User: What surface does the binder cover on this target, an inositol-phosphate phosphatase from Cyanobacteriota?

Target sequence: MIYFWQQVYNFCQHITTRIGDKLLEDFAKLEPTRKADGSLVTAADKWADKEIRDAIKQCFPTHGILTEETEHLLPMNDWCWVIDPIDGTTNFTRGIPIWGISIGLLFKGTPVFGFVHFPQIQQTYHGYYYDDTGLTGPKGAYLNGDRIYTSTADASMNHIFTLCARSTEVLTRYFPCKIRLTGVASYNMLLVACGAALGAVEATPKIWDIAGAYPILRAAGGQLVHLEPDPVFPLPQGVDYSHRGFPSLCVAHPKLINEFKPLVEFIGEKALQHSPS

Starting binder: MLLFDDSMEGLSEEEALKKIAERVEELKAQGVSERDIRFILKVSQAAAPDKAEKMRAVYDEVMSRD

The two are predicted to dock like this:
């Protein structure tokens, strides 16, 4: 596997640079009123999705693909790419510069490599986390090529916890950190991975919101706690993920679970819905 | 398919370059666009920088054929 991981990294670097530059040139530079036209944003999403899918099919023809813009059944292939072409489309539409291209590479349903590129703020995260898959290769989490780690600090008002818009009910209680809402699920998780935040909670993330950032978070020393009984990973194959949310608490280190989980776990209770059948 | 991968580990340079040429021919025969073959070349070169110039030379030769 000497060349495989180098090729995976270089593929992601080249494709996210190409897509990101094009999105900046042709879509992000438009006046907010023109970019707020839903047809232009939809075209950007569909275009980026197709470019990434076509590139994967050309470079890795035996790998499966699951994207936000396609059918949402996890393929039967051992290797599967899980893609969110534009994470943070509301930010992108409104001219807020935090939005990204999220790529996760799964082996037998476990995300083992992540690559998340934020073109407008010039930040690129990547990382390798093989879990119990038996894979070998590079290790660690990186921001723009520099190794990153989660914080070791205790919760305090000198530290940050991130929320999504659907988790603000947390604020009806005492919370032991300053709060940030970035509007982008992957970025909230990656702020934990790089040590800027102690935790993050996402109420209704889809699998393509978390698959890219997850191995980066784990490689940096963090953990993701599912706020429902079942583990998130490994993902069973052949399952439709289009309507399934994964309410999740991310933490910089395990001791923070005891402090944060009681404050956010009600989000998992609200997320329990019968799957359509 | 990439032009260079782990299946070429242990091959002589001559053997590896021959396989690279065959892969470019195959992509061309399948109707893959020059833009997309060029992208595959870039990814392959970045993974094996010590072979990058020779890969390009093989690519240029194959793509110049009718």
């Amino acid at each position: 596997m000497i060349y495989f991981w180098q090729q995976v990294y270089n593929f992601c670097q080249h494709i996210t640079t190409r897509i990101g530059d094009k999105l900046l040139e042709d879509f992000a530079k438009l006046e907010p009123t023109r970019k707020a036209d839903g047809s232009l944003v939809t075209a950007a999403d569909k275009w980026a999705d197709k470019e990434i899918r076509d590139a994967i099919k050309q470079c890795f023809p035996t790998h499966g693909i699951l994207t936000e813009e396609t059918e949402h059944l996890l393929p039967m292939n051992d290797w599967c790419w899980v893609i969110d072409p534009i994470d943070g489309t509301t930010n992108f539409t409104r001219g807020i510069p935090i939005w990204g291209i999220s790529i996760g590479l799964l082996f037998k349903g476990t995300p083992v490599f992540g690559f998340v590129h934020f073109p407008q703020i010039q930040q690129t995260y990547h990382g390798y986390y093989y879990d119990d898959t038996g894979l070998t290769g590079p290790k660690g989490a990186y921001l723009n090529g520099d190794r990153i780690y989660t914080s070791t600090a205790d919760a305090s008002m000198n530290h940050i916890f991130t929320l999504c818009a659907r988790s603000t009910e947390v604020l009806t209680r005492y919370f032991p950190c300053k709060i940030r809402l970035t509007g982008v699920a992957s970025y909230n998780m990656l702020l934990v991975a790089c040590g800027a935040a102690l935790g993050a909670v996402e109420a209704t993330p889809k699998i393509w919101d978390i698959a890219g950032a997850y191995p980066i978070l784990r490689a940096a020393g963090g953990q993701l706690v599912h706020l429902e009984p079942d583990p998130v990973f490994p993902l069973p194959q052949g399952v439709d993920y289009s309507h399934r949310g994964f309410p999740s608490l991310c933490v910089a280190h395990p001791k923070l679970i005891n402090e944060f989980k009681p404050l956010v776990e009600f989000i998992g209770e609200k997320a329990l819905q019968h799957s359509p059948s | 398919m990439l032009l260079f991968d782990d299946s070429m580990e242990g091959l002589s340079e001559e053997e590896a370059l021959k396989k690279i040429a065959e892969r470019v021919e195959e992509l061309k025969a399948q109707g893959v666009s020059e833009r997309d073959i060029r992208f595959i070349l870039k990814v392959s070169q970045a993974a094996a920088p010590d072979k990058a110039e020779k890969m390009r030379a093989v690519y240029d030769e194959v793509m110049s054929r009718d």

Reply: It covers the target's N-terminal helix and a neighbouring helical stretch with the loop that follows. Target Phe11, Ile15, Cys59 and Phe60 supply nonpolar surface, with polar residues such as Gln7, Asn10, Glu51 and Gln58 around them. Every structure and binding outcome here is computed rather than measured.

User: How would binding shift if the binder took on D6Y/E9I/K42Y?

Reply: It is predicted to weaken. Binder Asp6, in the N-terminal loop, hydrogen-bonds to the backbone of target Ile2, Tyr3 and Phe4, whereas Tyr6 finds no lasting partner. Binder Ile9 now rests on target Tyr3, but binder Phe4 leaves it. On helix 2, binder Tyr42 keeps lysine's contact with target His14 and adds Asn10. A carboxylate suits exposed backbone amides, so losing it may outweigh the new packing, though this trial cannot separate the mutations.

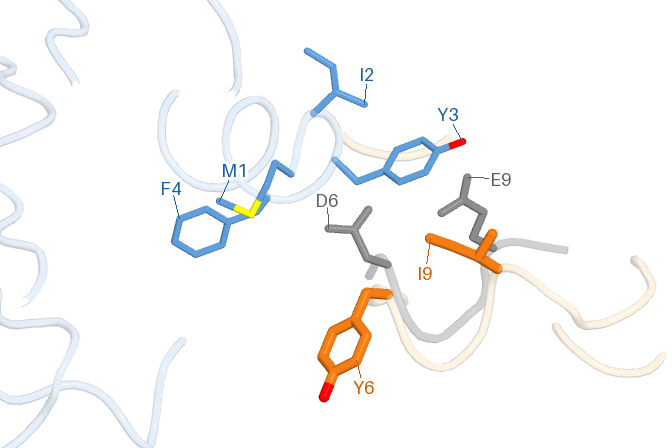
D6Y and E9I beside target Met1, Ile2, Tyr3 and Phe4, with old side chains gray, new ones orange and target residues blue. Only one of the repeated predictions is pictured each time, with dashes for its possible hydrogen bonds; the description keeps to bonds found in a majority of the models.

User: Does F4M/F39Y/K42Y leave binding unchanged?

Reply: No, predicted binding falls sharply, and no reliable bound arrangement emerges. In the starting design, binder Phe4 lies against target Tyr3, while Phe39 on helix 2 nestles among target Phe11, His14, Ile15 and Cys59. Methionine removes the first ring, and tyrosine brings a hydroxyl to the second ring's mostly nonpolar surroundings. Either could hurt, as could replacing binder Lys42 beside target His14.

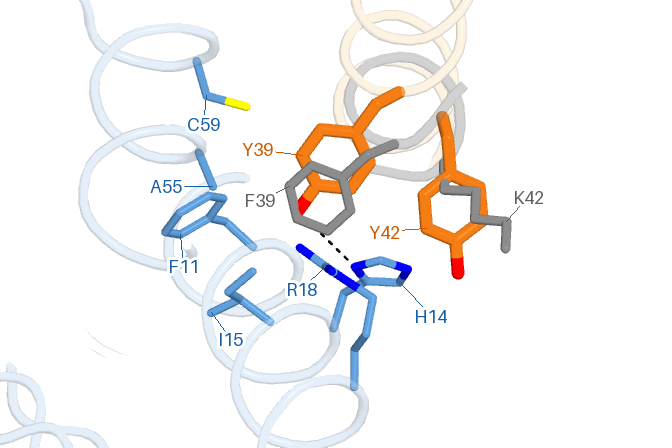
F39Y and K42Y with target Phe11, His14, Ile15, Arg18, Ala55 and Cys59.

User: Suppose A48P goes in. What happens to binding?

Reply: Predicted binding increases, and this becomes the working design. Neither alanine nor proline at this binder loop position holds a steady contact with the target. Elsewhere, binder Phe39 gains target Ala55, and binder Val43 gains Cys59 and a backbone hydrogen bond to Asn10. Binder Ala46 and Ala47 let go of target Asn10 and Gln7, respectively. Proline restricts the backbone, so it may help seat the adjoining helix 2.

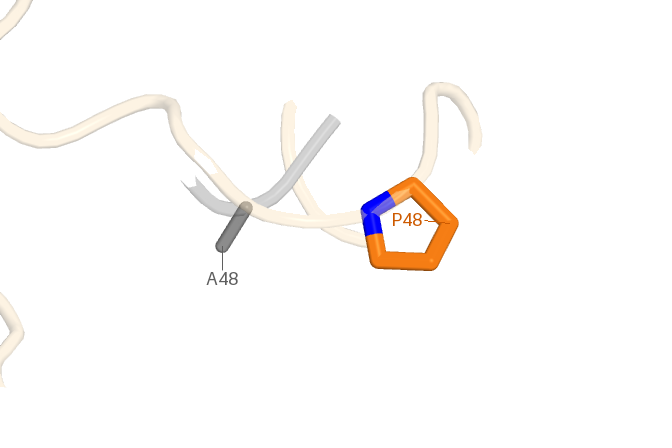
A48P, with the old binder laid onto the new pose and no target residue near enough to draw.

User: How would binding respond to L2Q/F4K/V32K?

Reply: It would likely weaken greatly, with the binder's placement becoming uncertain. All these binder loop residues make packing contacts in the working design: Leu2 with target Gln7, Cys59 and Phe60, Phe4 with Tyr3, and Val32 with Gln58. Glutamine and lysine are costlier to shield from water, which plausibly explains the combined loss.

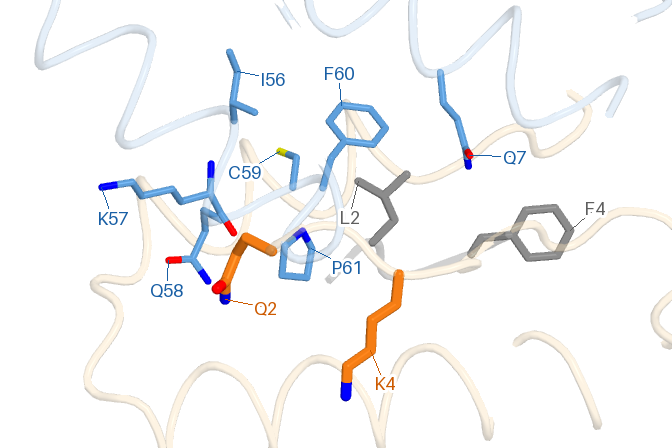
L2Q and F4K laid onto the earlier design's pose, near target Gln7, Gln58, Cys59 and Phe60.

User: Does binding stay the same with F4M/D6S/F39V?

Reply: No, it is predicted to drop steeply, and the complex cannot be modelled with confidence. Valine is much shorter than binder Phe39 and probably cannot span the patch from target Phe11 to Cys59. The binder also loses the ring beside target Tyr3 and the carboxylate that bonds to the backbone of target Met1 and Tyr3. How the loss divides among them is unknown.

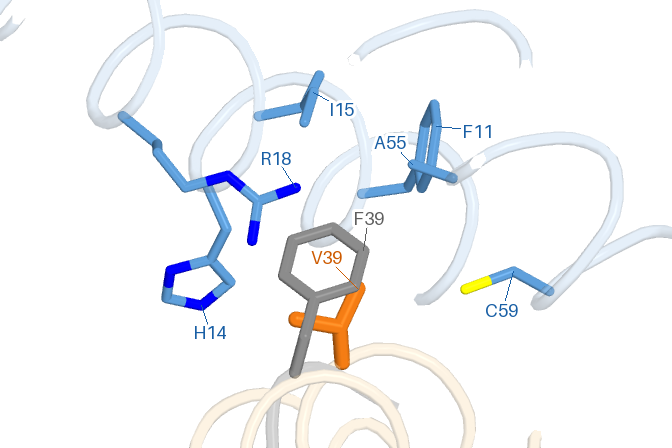
F39V laid onto the earlier design's pose, among target Phe11, His14, Ile15, Ala55 and Cys59.

User: What happens to binding with F4Y/S44L/Q45L?

Reply: Predicted binding decreases greatly, leaving no dependable pose. Binder Ser44, at the end of helix 2, and Gln45, in the next loop, make backbone hydrogen bonds to target Gln7 and Asn10. Leucines could in principle keep such bonds, but their greasy bulk may fit poorly along this polar edge. The hydroxyl added to binder Phe4, beside target Tyr3, cannot be judged separately.

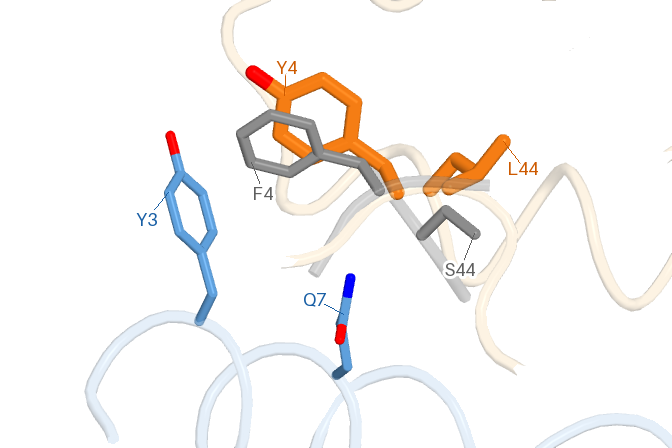
F4Y and S44L beside target Tyr3 and Gln7.

User: How would binding shift with D6E/S44D/R56Q?

Reply: It would probably weaken a great deal. The longer binder Glu6 keeps a hydrogen bond to the backbone of target Met1 but loses the one to Tyr3. Binder Asp44 still hydrogen-bonds to target Gln7, while binder Val43 slips off Cys59. Binder position 56, on helix 3, has no steady contact either way. These modest changes do not readily explain so large a drop.

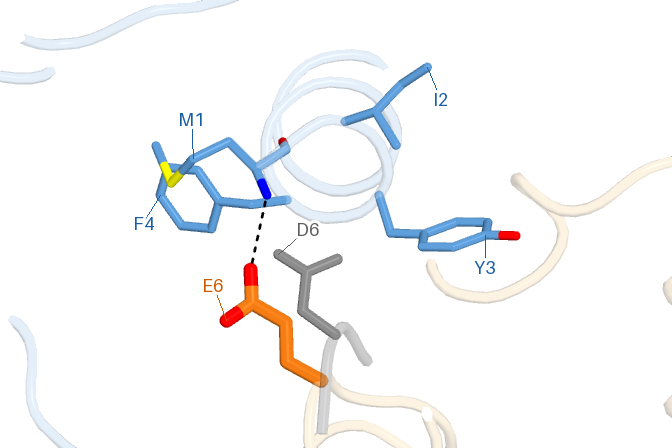
D6E beside target Met1, Ile2, Tyr3 and Phe4.

User: Does D6P/Q45M/A57K leave binding as it is?

Reply: No, predicted binding goes far down, with no trustworthy placement. Proline cannot make binder Asp6's side-chain hydrogen bonds, and it may reshape the N-terminal loop. Methionine replaces the polar binder Gln45 next to target Asn10. Binder Ala57, on helix 3, has no stable target contact to lose, so the loop mutations are the likelier causes.

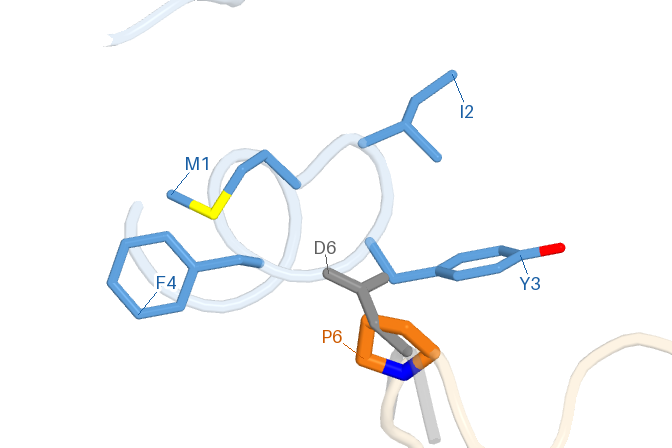
D6P laid onto the earlier design's pose, beside target Met1, Ile2, Tyr3 and Phe4.

User: Say the binder carries L2Y/L27F/K42S. What happens to binding?

Reply: It is expected to decrease sharply, and the pose becomes unreliable. Tyrosine may be too large for binder Leu2's place against target Gln7, Cys59 and Phe60. Serine is probably too short to lie along target His14 as binder Lys42 does. Binder Leu27, on helix 1, only grazes target Gln58, so a ring there might instead disturb the binder's own packing.

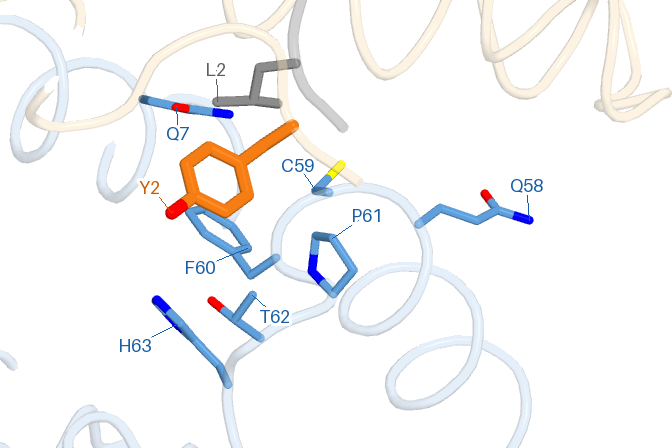
L2Y near target Gln7, Gln58, Cys59, Phe60 and Pro61.

User: How would binding change if the binder took on F4Y/D6E/A46G?

Reply: It would probably strengthen, and these mutations join A48P in the working design. Binder Tyr4 keeps the backbone hydrogen bond to target Gln7, though its packing on Tyr3 drops out here. Binder Glu6 has no steady contact, and Gly46 only brushes target Gln6. Binder Ala47 now lies against target Tyr3, Gln6 and Gln7, while binder Val43 loses Cys59 and Ser44 loses its bond to Gln7.

Glycine may let the loop settle closer, but no variant isolates it. F4Y and D6E each appear earlier in much poorer combinations, so their company evidently matters, and Asp6's hydrogen bonds appear dispensable in this setting.

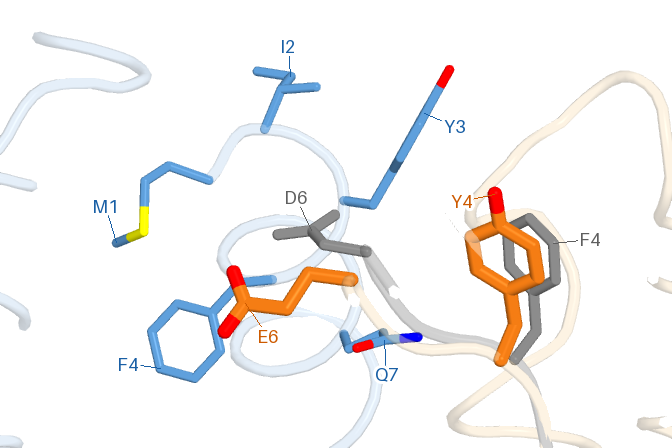
D6E and F4Y with target Met1, Ile2, Tyr3, Phe4 and Gln7.

User: Does R56A leave binding unchanged?

Reply: Yes, predicted binding is about the same, and the working design keeps Arg56. Neither arginine nor alanine at this helix 3 position engages the target steadily, which fits the lack of effect. It also hints that R56Q is not the main problem in its earlier combination.

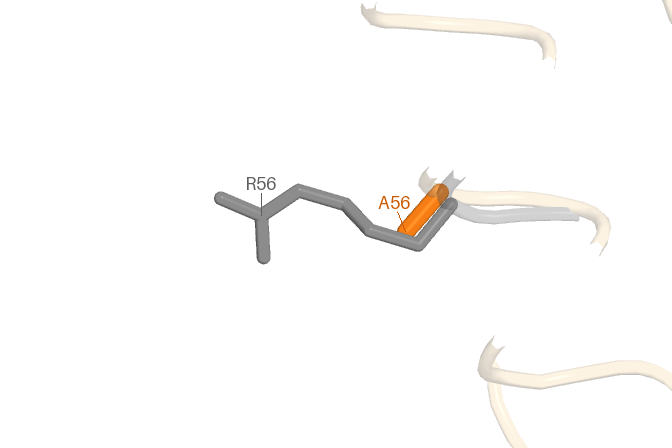
R56A, with no target residue close enough to draw.

User: What does R35K/F39I/A47R do to binding?

Reply: Predicted binding decreases heavily, and no convincing complex forms in the model. Binder Arg35, on helix 2, makes a salt bridge with target Glu51 while sitting near the like-charged Arg18. Lysine keeps the charge but changes its reach and geometry. Isoleucine removes binder Phe39's broad ring, and arginine may crowd the spot where binder Ala47 meets target Tyr3, Gln6 and Gln7. Any of these could contribute.

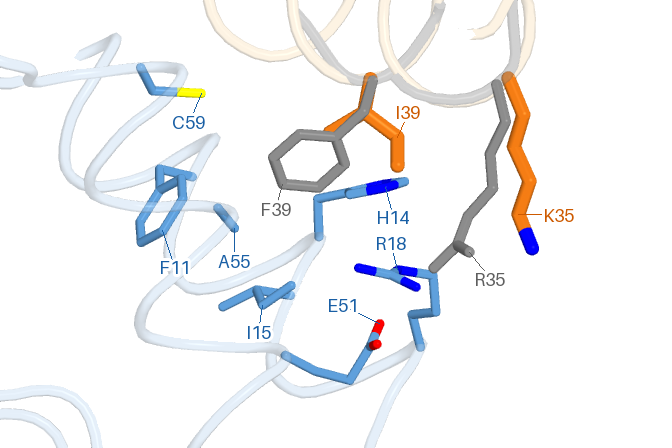
F39I and R35K with target Phe11, His14, Ile15, Arg18, Glu51 and Cys59.

User: How would binding shift with S12T/I37L/K51L?

Reply: It would probably strengthen, and all three are carried into the working design. Binder positions 12 in a loop, 37 on helix 2 and 51 on helix 3 make no sustained target contact before or after, so the contacts do not explain the gain. Leucine favors helices and might steady the fold, but that is an inference about the set as a whole.

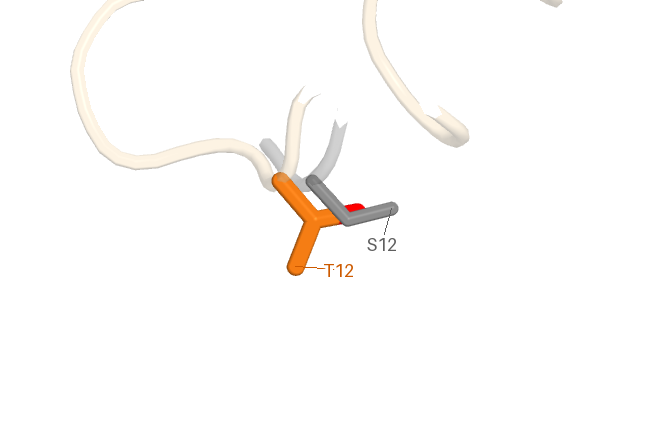
S12T, with no target residue within drawing range.

User: Is binding unaffected by F39Y?

Reply: No, predicted binding goes down a long way. Binder Tyr39 still touches target Phe11, His14, Ala55 and Cys59 but loses Ile15, and binder Val43 loses contact with target Gln7. This trial isolates a single added hydroxyl. The likely explanation is that the patch has little room for it, or no good hydrogen-bond partner to offset taking it out of water.

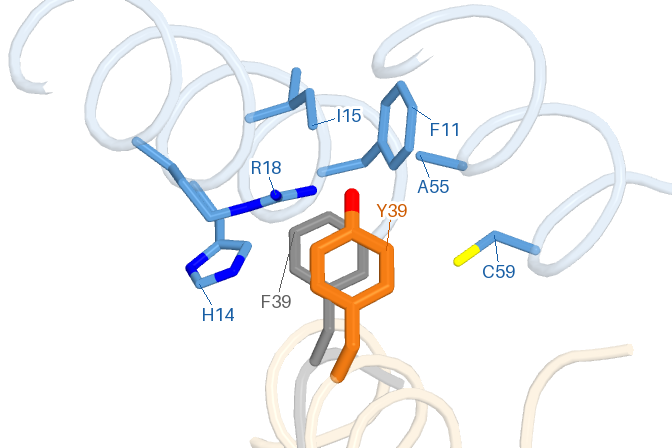
F39Y among target Phe11, His14, Ile15, Arg18, Ala55 and Cys59.

User: Suppose Y4Q/I40M/A47Q is introduced. What happens to binding?

Reply: It is predicted to decrease greatly, with the binder no longer placed reliably. In the working design, binder Tyr4 and Ala47 both lie against target Tyr3. The glutamines remove a ring on one side and add polar bulk on the other. On helix 2, flexible methionine replaces the branched binder Ile40 against target Gln58. Each is a plausible cost, and none is tested alone.

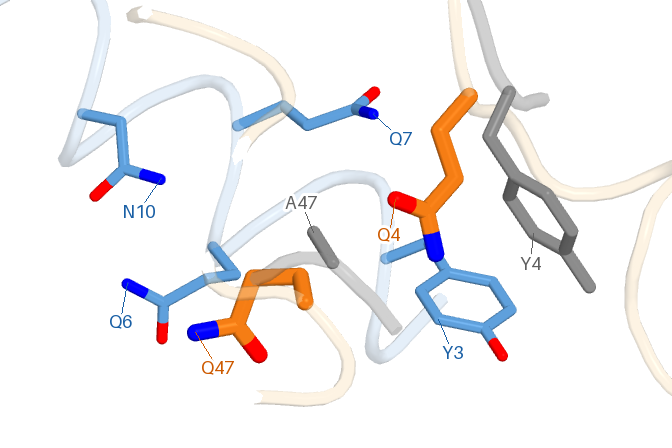
A47Q and Y4Q beside target Tyr3, Gln6, Gln7 and Asn10.

User: Which design is best overall?

Reply: The one carrying F4Y/D6E/S12T/I37L/A46G/A48P/K51L. Its predicted binding is far better than the starting design's, and its interface is modelled with confidence.

Final binder: MLLYDESMEGLTEEEALKKIAERVEELKAQGVSERDLRFILKVSQGAPPDLAEKMRAVYDEVMSRD

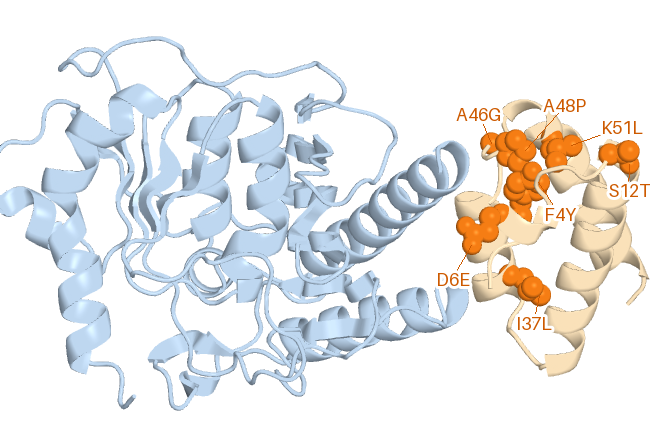
The whole final complex, with the target pale blue, the binder pale orange and side chains that differ from the start as orange spheres.

User: What does this target want from a binder?

Reply: Most clearly, the predictions favor phenylalanine at binder position 39, against target Phe11, His14, Ile15, Ala55 and Cys59. Tyrosine there fares much worse on its own, as do combinations containing valine or isoleucine.

With less direct evidence, they favor binder Leu2 against target Cys59 and Phe60, an aromatic ring at position 4 and a small Ala47 beside target Tyr3, and Arg35 paired with target Glu51. The best design also keeps binder Val32 and Ile40 on target Gln58, Lys42 on His14, and Val43 on Phe11. Backbone hydrogen bonds tie binder Met1 to target Gln58, Tyr4 to Gln7, and Val43 and Gln45 to Asn10.

In the loop after helix 2, the predictions favor Pro48, which ends up against target Tyr3, and possibly Gly46. Although the evidence comes from combined mutations, they argue against polar replacements at binder positions 2 and 4, greasy ones at 44 and 45, and bulky ones at 47.